Side-chain chemistry at the interface of a minibinder and a WXG100 protein

A helical surface rich in leucine and aromatic side chains, with a few charged and polar groups among them, poses a problem of both shape and solvation: a binder has to follow its contours and compensate for any hydrogen bonds to water that it displaces. The target here, a Bacillaceae member of the WXG100 family (proteins of about 100 residues with a WXG motif), presented such a surface. All structures and effects on binding were computed with a model, and none was measured.

The target sequence was: MNPGLLAGPQKIKVSDEQLTEMLSTYQALNNEIQSMLTDFFQPLESLVDEGAFTGKTAEAFTEYCTLLRSYLEARYHLSFEEIKLTIEQFHTTLKEIDQLRI

The starting design, a three-helix minibinder of 69 residues, was: STPEEEARALEALAKLAYGFLVAMSPDPTEEEERKAERNFEFAGEVFGPDTAGGITNFKRRAKEIKAKL

Structure prediction before any mutation:
Amino acid sequence: MNPGLLAGPQKIKVSDEQLTEMLSTYQALNNEIQSMLTDFFQPLESLVDEGAFTGKTAEAFTEYCTLLRSYLEARYHLSFEEIKLTIEQFHTTLKEIDQLRI
Amino acid sequence: STPEEEARALEALAKLAYGFLVAMSPDPTEEEERKAERNFEFAGEVFGPDTAGGITNFKRRAKEIKAKL
């Protein structure tokens, strides 16, 4: 006996609204990472603007900050996109199951 | 700034890369966490209190993100 399997005409426990909210929350987390990186690098940018470094050192420092930020953005953005795709596929699968149980 | 200070600043940037990767890692080892902390301490000493505060804030926000995943 599978009482939980009789959710066909009954609602599936994870609703479309819940899945949409999960996807929206995930995009917000991605935006939060961008905000975190911006806030973190601000005092380092100020050091350069204030002239703490000159010449080749200032160039190297700026290049490394840019490269580090870009690497972190790519690293974490791609990770969240993979999870987003998984959630979207799960949502599609649930709709297909629900439709088949008419 | 002196050549020694500039060399330490570039070293601190390289060490920050490692610290950030560990801070956002879902399951870092104890050794990875200790190295990340030493790297963050070094960077805070080199760049000063605004950066040290920024590191603390980043670690807190990273922990909050990981708790939501």

The binder's first helix lay against target residues including Phe40, Phe61, Tyr64 and Leu68, its second supplied a phenylalanine, and its third followed the target from Leu29 to Phe40. Each mutant was compared with the parent sequence, meaning the best design up to that point.

Leu13Arg, in the first helix, gave a large predicted loss of binding. The leucine had rested against target Phe61, Tyr64 and Cys65, whereas the mutant could not be placed reliably on the target. The likely cause was the cost of burying a charge among side chains that could not neutralize it.

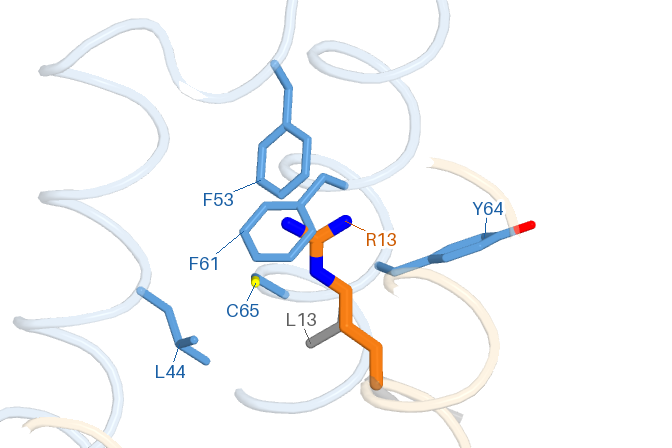
Leu13Arg is laid onto the parent's pose, with the old side chain in gray, the new one in orange, and target residues including Phe61, Tyr64 and Cys65 in blue. Here and below, any dashes link polar atoms that lie close in one sampled model; the text follows the consensus of the predictions, so the two can differ.

Thr51Trp, in the third helix, was predicted to weaken binding greatly. Threonine had only grazed target Phe40, Pro43 and Leu44, and with tryptophan no dependable complex emerged. Although these neighbours were nonpolar, the space between them may have been too small for an indole ring.

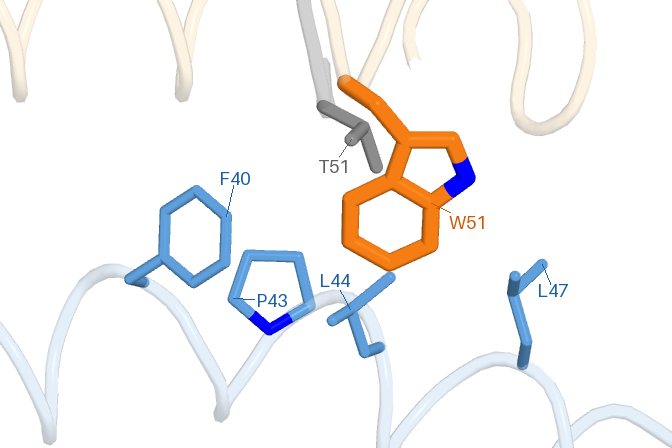
Thr51Trp is shown beside target Phe40, Pro43, Leu44 and Leu47.

The double mutant Thr51Trp/Gly54Tyr produced a predicted loss. It placed a second ring one turn along the third helix, where glycine had made marginal contact with target Phe40. The loss was smaller than with tryptophan alone, but neither mutant had a well-defined binding mode, so contacts could not explain the difference.

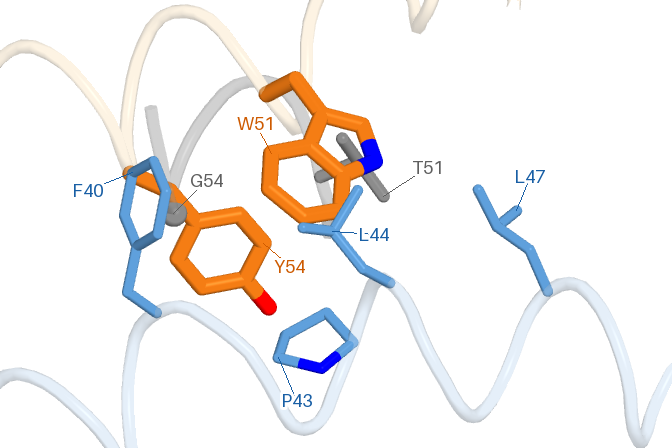
Thr51Trp/Gly54Tyr is shown with target Phe40, Pro43, Leu44 and Leu47.

In the second helix, Phe47Val caused a large predicted loss. The phenylalanine had spanned target Leu44, Leu47 and Phe61, linking two target helices. The mutant's position was uncertain, but a short, branched valine probably could not cover the same distance.

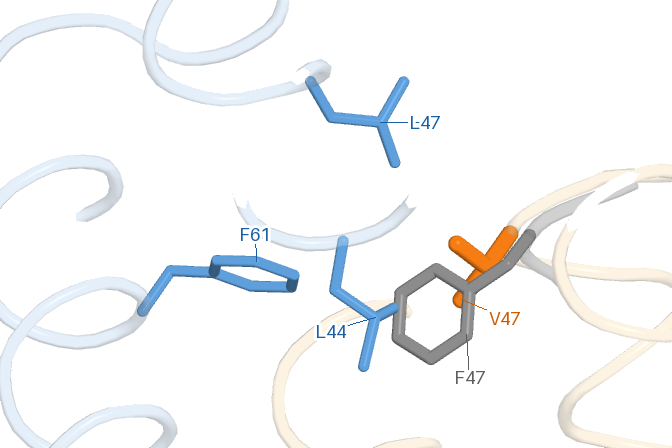
Phe47Val appears next to target Leu44, Leu47 and Phe61.

Leu69Ser, at the binder's C-terminus, was predicted to weaken binding. Leucine had lain against target Tyr26, and the serine mutant had no trustworthy placement. A small hydroxyl-bearing side chain presumably made a poorer cover for the aromatic ring, even at the end of the chain.

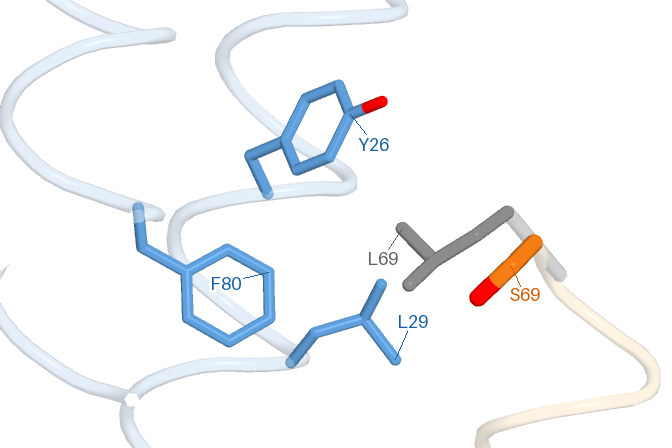
Leu69Ser is drawn with target Tyr26, Leu29 and Phe80.

Thr51Val brought a predicted gain and was carried forward. Where threonine had only skimmed the surface, valine settled against target Pro43 and Leu44. The mutation exchanged a hydroxyl for a methyl group with almost no change in shape. Taken with the tryptophan result, this suggested a site suited to a nonpolar side chain of modest size.

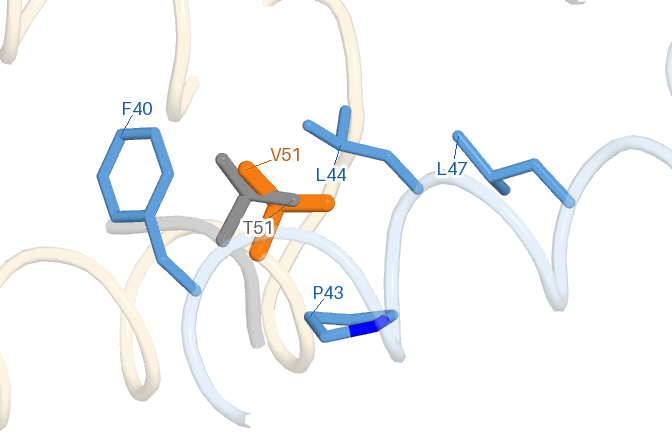
Thr51Val is shown among target Phe40, Pro43, Leu44 and Leu47.

On the new parent sequence, Ala17Ser led to a predicted loss. This first-helix alanine had sat against target Leu68, which serine hardly reached, and contacts of binder Phe20 with target Tyr76 and of binder Leu21 with target Arg75 also disappeared. A hydroxyl facing a leucine may have been unfavorable enough to shift this stretch of helix.

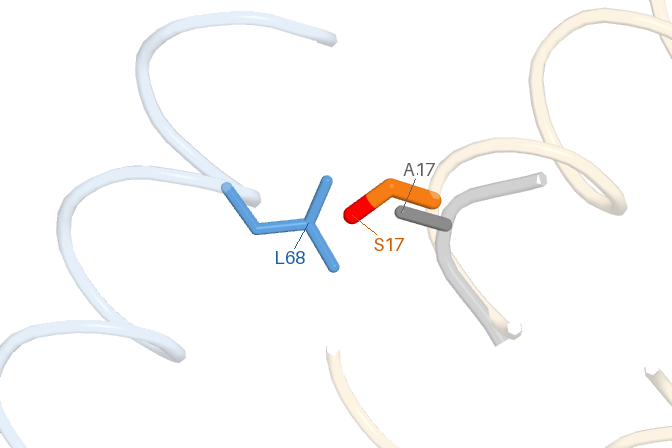
Ala17Ser is shown opposite target Leu68.

Leu16Lys/Phe20Tyr was predicted to weaken binding severely. In the first helix, Leu16 had contacted target Phe40 and Leu44, while Phe20 had nestled among target Leu37, Phe40, Leu72 and Tyr76. No reliable arrangement was found for the mutant. Both mutations brought polar groups to a hydrophobic surface, and their contributions could not be separated.

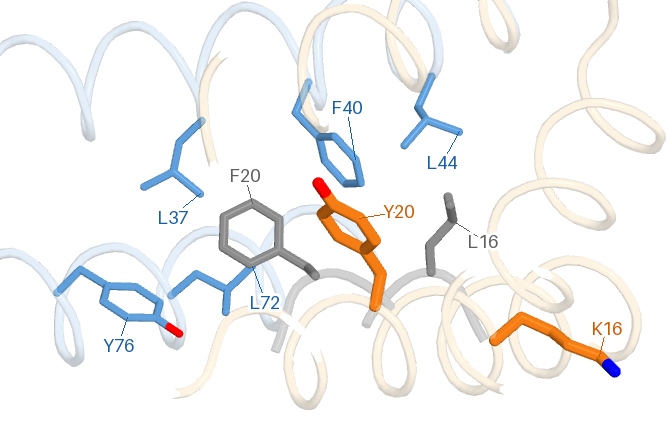
Leu16Lys/Phe20Tyr is overlaid on the parent's pose, with target Leu37, Phe40, Leu44, Leu72 and Tyr76.

Ile65Leu, in the third helix, was predicted to strengthen binding and joined Val51 in the parent sequence. Isoleucine had touched target Glu32 and Met36, whereas leucine lay against Leu29 and Ile33. Because the two side chains are isomers, the benefit probably came from shape, with the relocated branch meeting a more uniformly aliphatic patch. Leucine's greater helix propensity may also have helped.

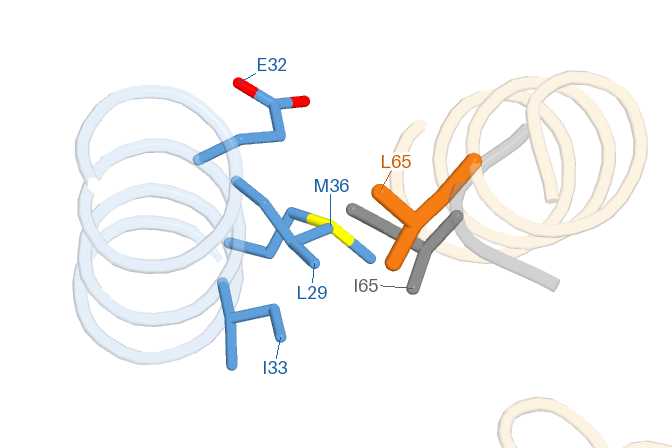
Ile65Leu appears with target Leu29, Glu32, Ile33 and Met36.

A large predicted loss followed from Leu16Glu. Glutamate still reached target Phe40 and Leu44, as leucine had, although binder Leu21 lost contact with target Tyr76. Keeping the same neighbours was evidently insufficient, most likely because the carboxylate gave up water without finding a polar partner.

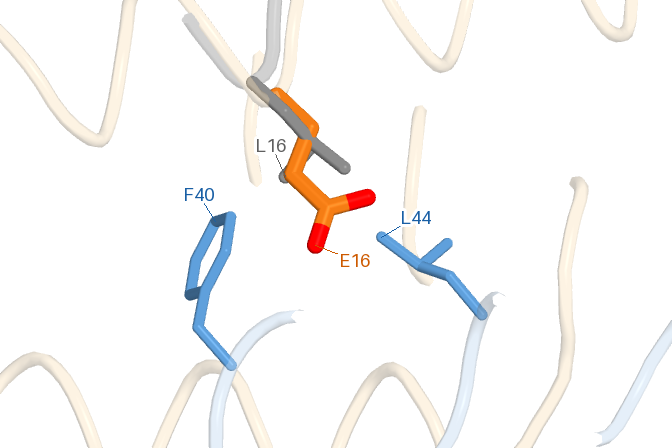
Leu16Glu is drawn against target Phe40 and Leu44.

Arg61Met, in the third helix, was predicted to weaken binding sharply. Arginine had formed salt bridges with target Glu32 and Asp39, hydrogen-bonded to Ser35 and leaned on Met36. The mutant complex was poorly defined. Methionine could offer a long nonpolar chain but no charge or side-chain hydrogen-bond donor, which pointed to the polar network as the important loss.

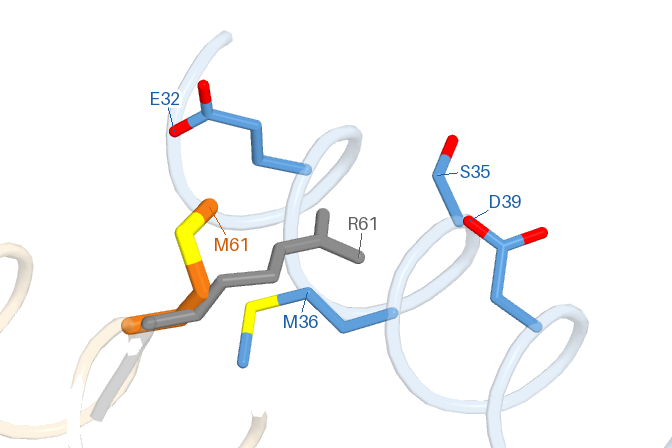
Arg61Met is shown with target Glu32, Ser35, Met36 and Asp39.

Phe20Met left predicted binding essentially unchanged and was not retained. Methionine kept target Phe40 and Leu72 as neighbours, gave up Leu37 and Tyr76, and added Phe41. Contacts elsewhere were both made and broken, so a flexible nonpolar chain appeared to trade about evenly with the ring.

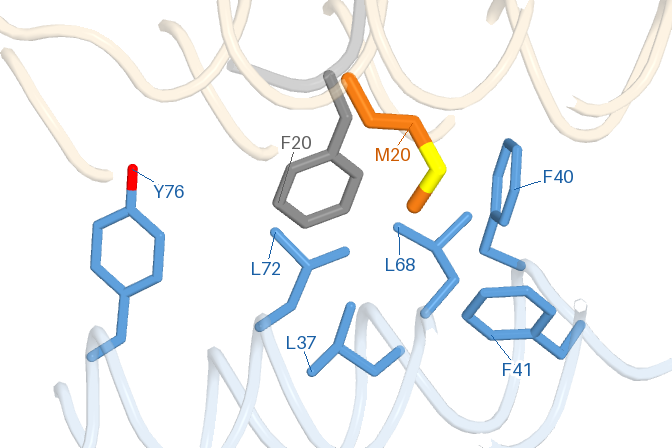
Phe20Met appears among target Leu37, Phe40, Phe41, Leu68, Leu72 and Tyr76.

Leu16Phe made no appreciable difference to predicted binding, and leucine stayed. The ring maintained contact with target Phe40 and Leu44 and extended to Phe41, while binder Leu13 exchanged target Leu44 for Leu68. Set beside the glutamate mutant, this implied that nonpolar character mattered more here than exact shape.

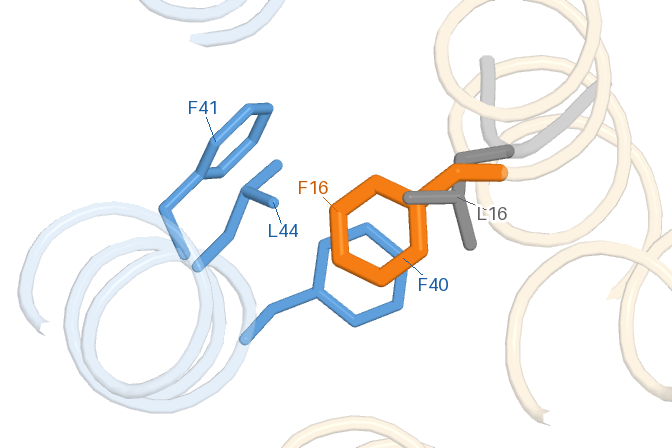
Leu16Phe is shown beside target Phe40, Phe41 and Leu44.

Leu13Gln resulted in a predicted loss. Leucine had contacted target Leu44, Phe61 and Cys65 in this parent sequence, whereas glutamine lay against Phe61 and Tyr64 and hydrogen-bonded to the Phe61 backbone. Binder Ser1 also lost its hydrogen bond to target Thr57, and binder Leu21 its contact with target Tyr76. The new bond apparently did not repay the burial of an amide, in keeping with the arginine result.

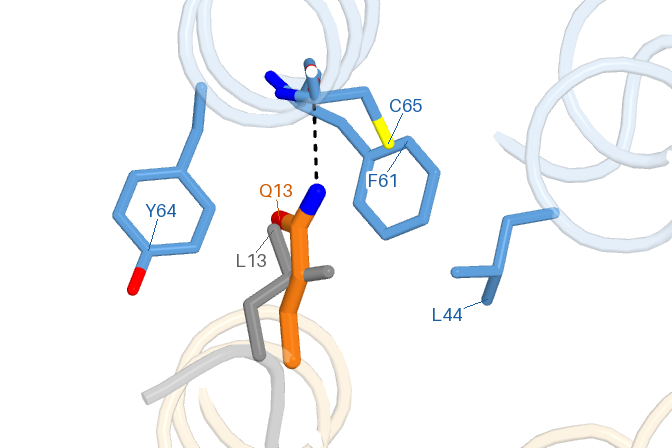
Leu13Gln is drawn with target Leu44, Phe61, Tyr64 and Cys65.

Ala9Tyr, early in the first helix, was predicted to be roughly neutral and was not kept. Tyrosine preserved alanine's contacts with target Phe53 and Phe61 and added Thr57. There seemed to be room for a ring, but little advantage in supplying one.

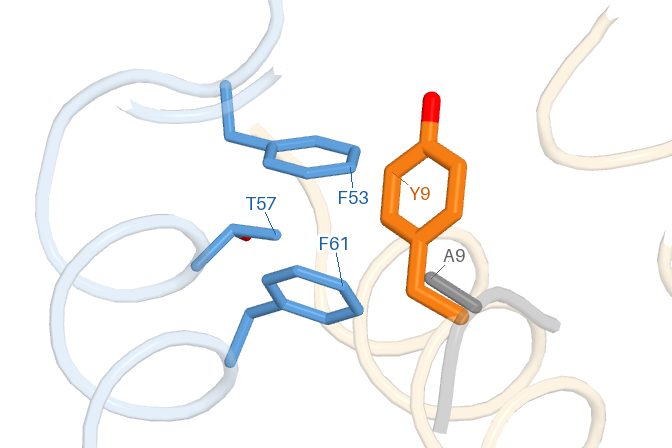
Ala9Tyr appears near target Phe53, Thr57 and Phe61.

Phe47Val, now made alongside Val51 and Leu65, was again predicted to weaken binding, though less drastically. Valine retained target Leu47 but lost Leu44 and Phe61. This supported the inference that the ring's reach was what allowed this position to engage both target helices.

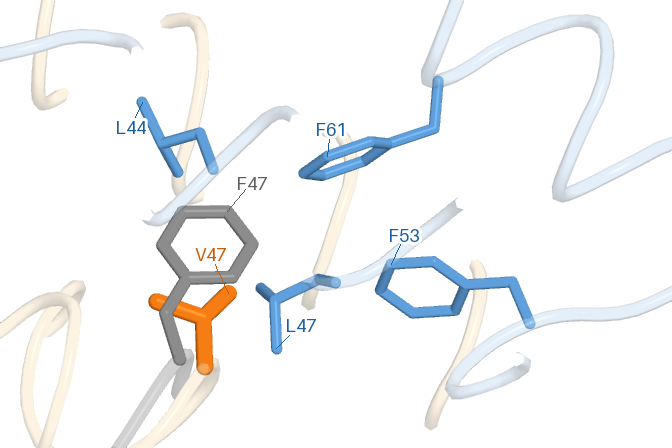
Phe47Val is shown with target Leu44, Leu47, Phe53 and Phe61.

Phe20Ala/Leu21Ile yielded a predicted gain and was adopted. Alanine kept only target Phe40 of the ring's former partners, and position 21 moved from target Arg75 and Tyr76 to Leu68 and Tyr71. Binder Ala17 gained target Tyr64, while binder Met24 left target Met36, reached Leu72 and formed a hydrogen bond from its backbone to Tyr76. Binder Ser1 and Leu13 lost their links to target Thr57 and Leu44, respectively. The pair may have let the first helix seat more closely, but neither mutation was tested alone.

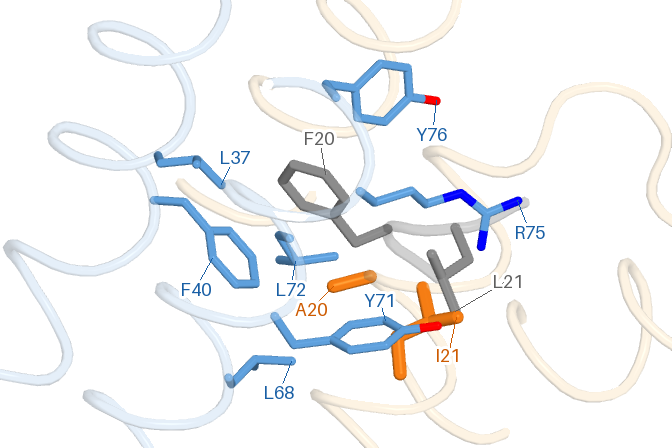
Phe20Ala/Leu21Ile is drawn with target Leu37, Phe40, Leu68, Tyr71, Leu72, Arg75 and Tyr76.

The best design overall was therefore Phe20Ala/Leu21Ile/Thr51Val/Ile65Leu, with a large predicted gain over the start. Its sequence was: STPEEEARALEALAKLAYGAIVAMSPDPTEEEERKAERNFEFAGEVFGPDVAGGITNFKRRAKELKAKL

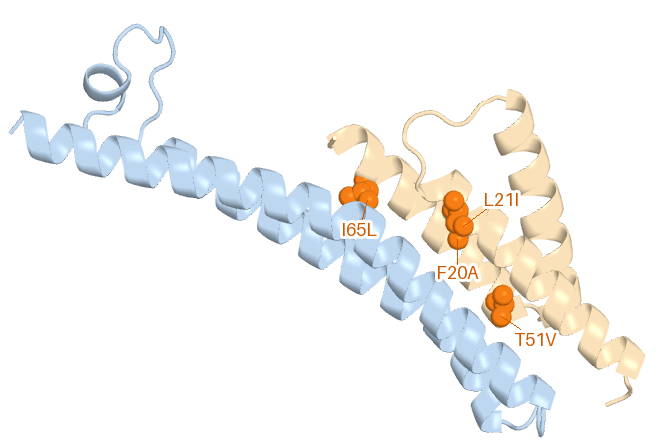
The final complex is shown with the target in pale blue, the binder in pale orange and the side chains that differ from the start as orange spheres.

The predictions favored a largely hydrophobic binding face with a specific charged anchor. On the binder, this meant leucine at 13 against target Phe61, leucine or phenylalanine at 16 against target Phe40 and Leu44, phenylalanine at 47 spanning two target helices, and arginine at 61 between target Glu32 and Asp39. Around these, they preferred alanine at 17, valine at 51, leucine at 65 and 69, and alanine at 20 paired with isoleucine at 21, while position 9 accepted either alanine or tyrosine. They disfavored polar or charged replacements at 13, 16, 17 and 69, tryptophan at 51, a shorter side chain at 47 and removal of the charge at 61. In the models, added bulk alone brought no benefit, and the gains came from nonpolar side chains that matched the space available.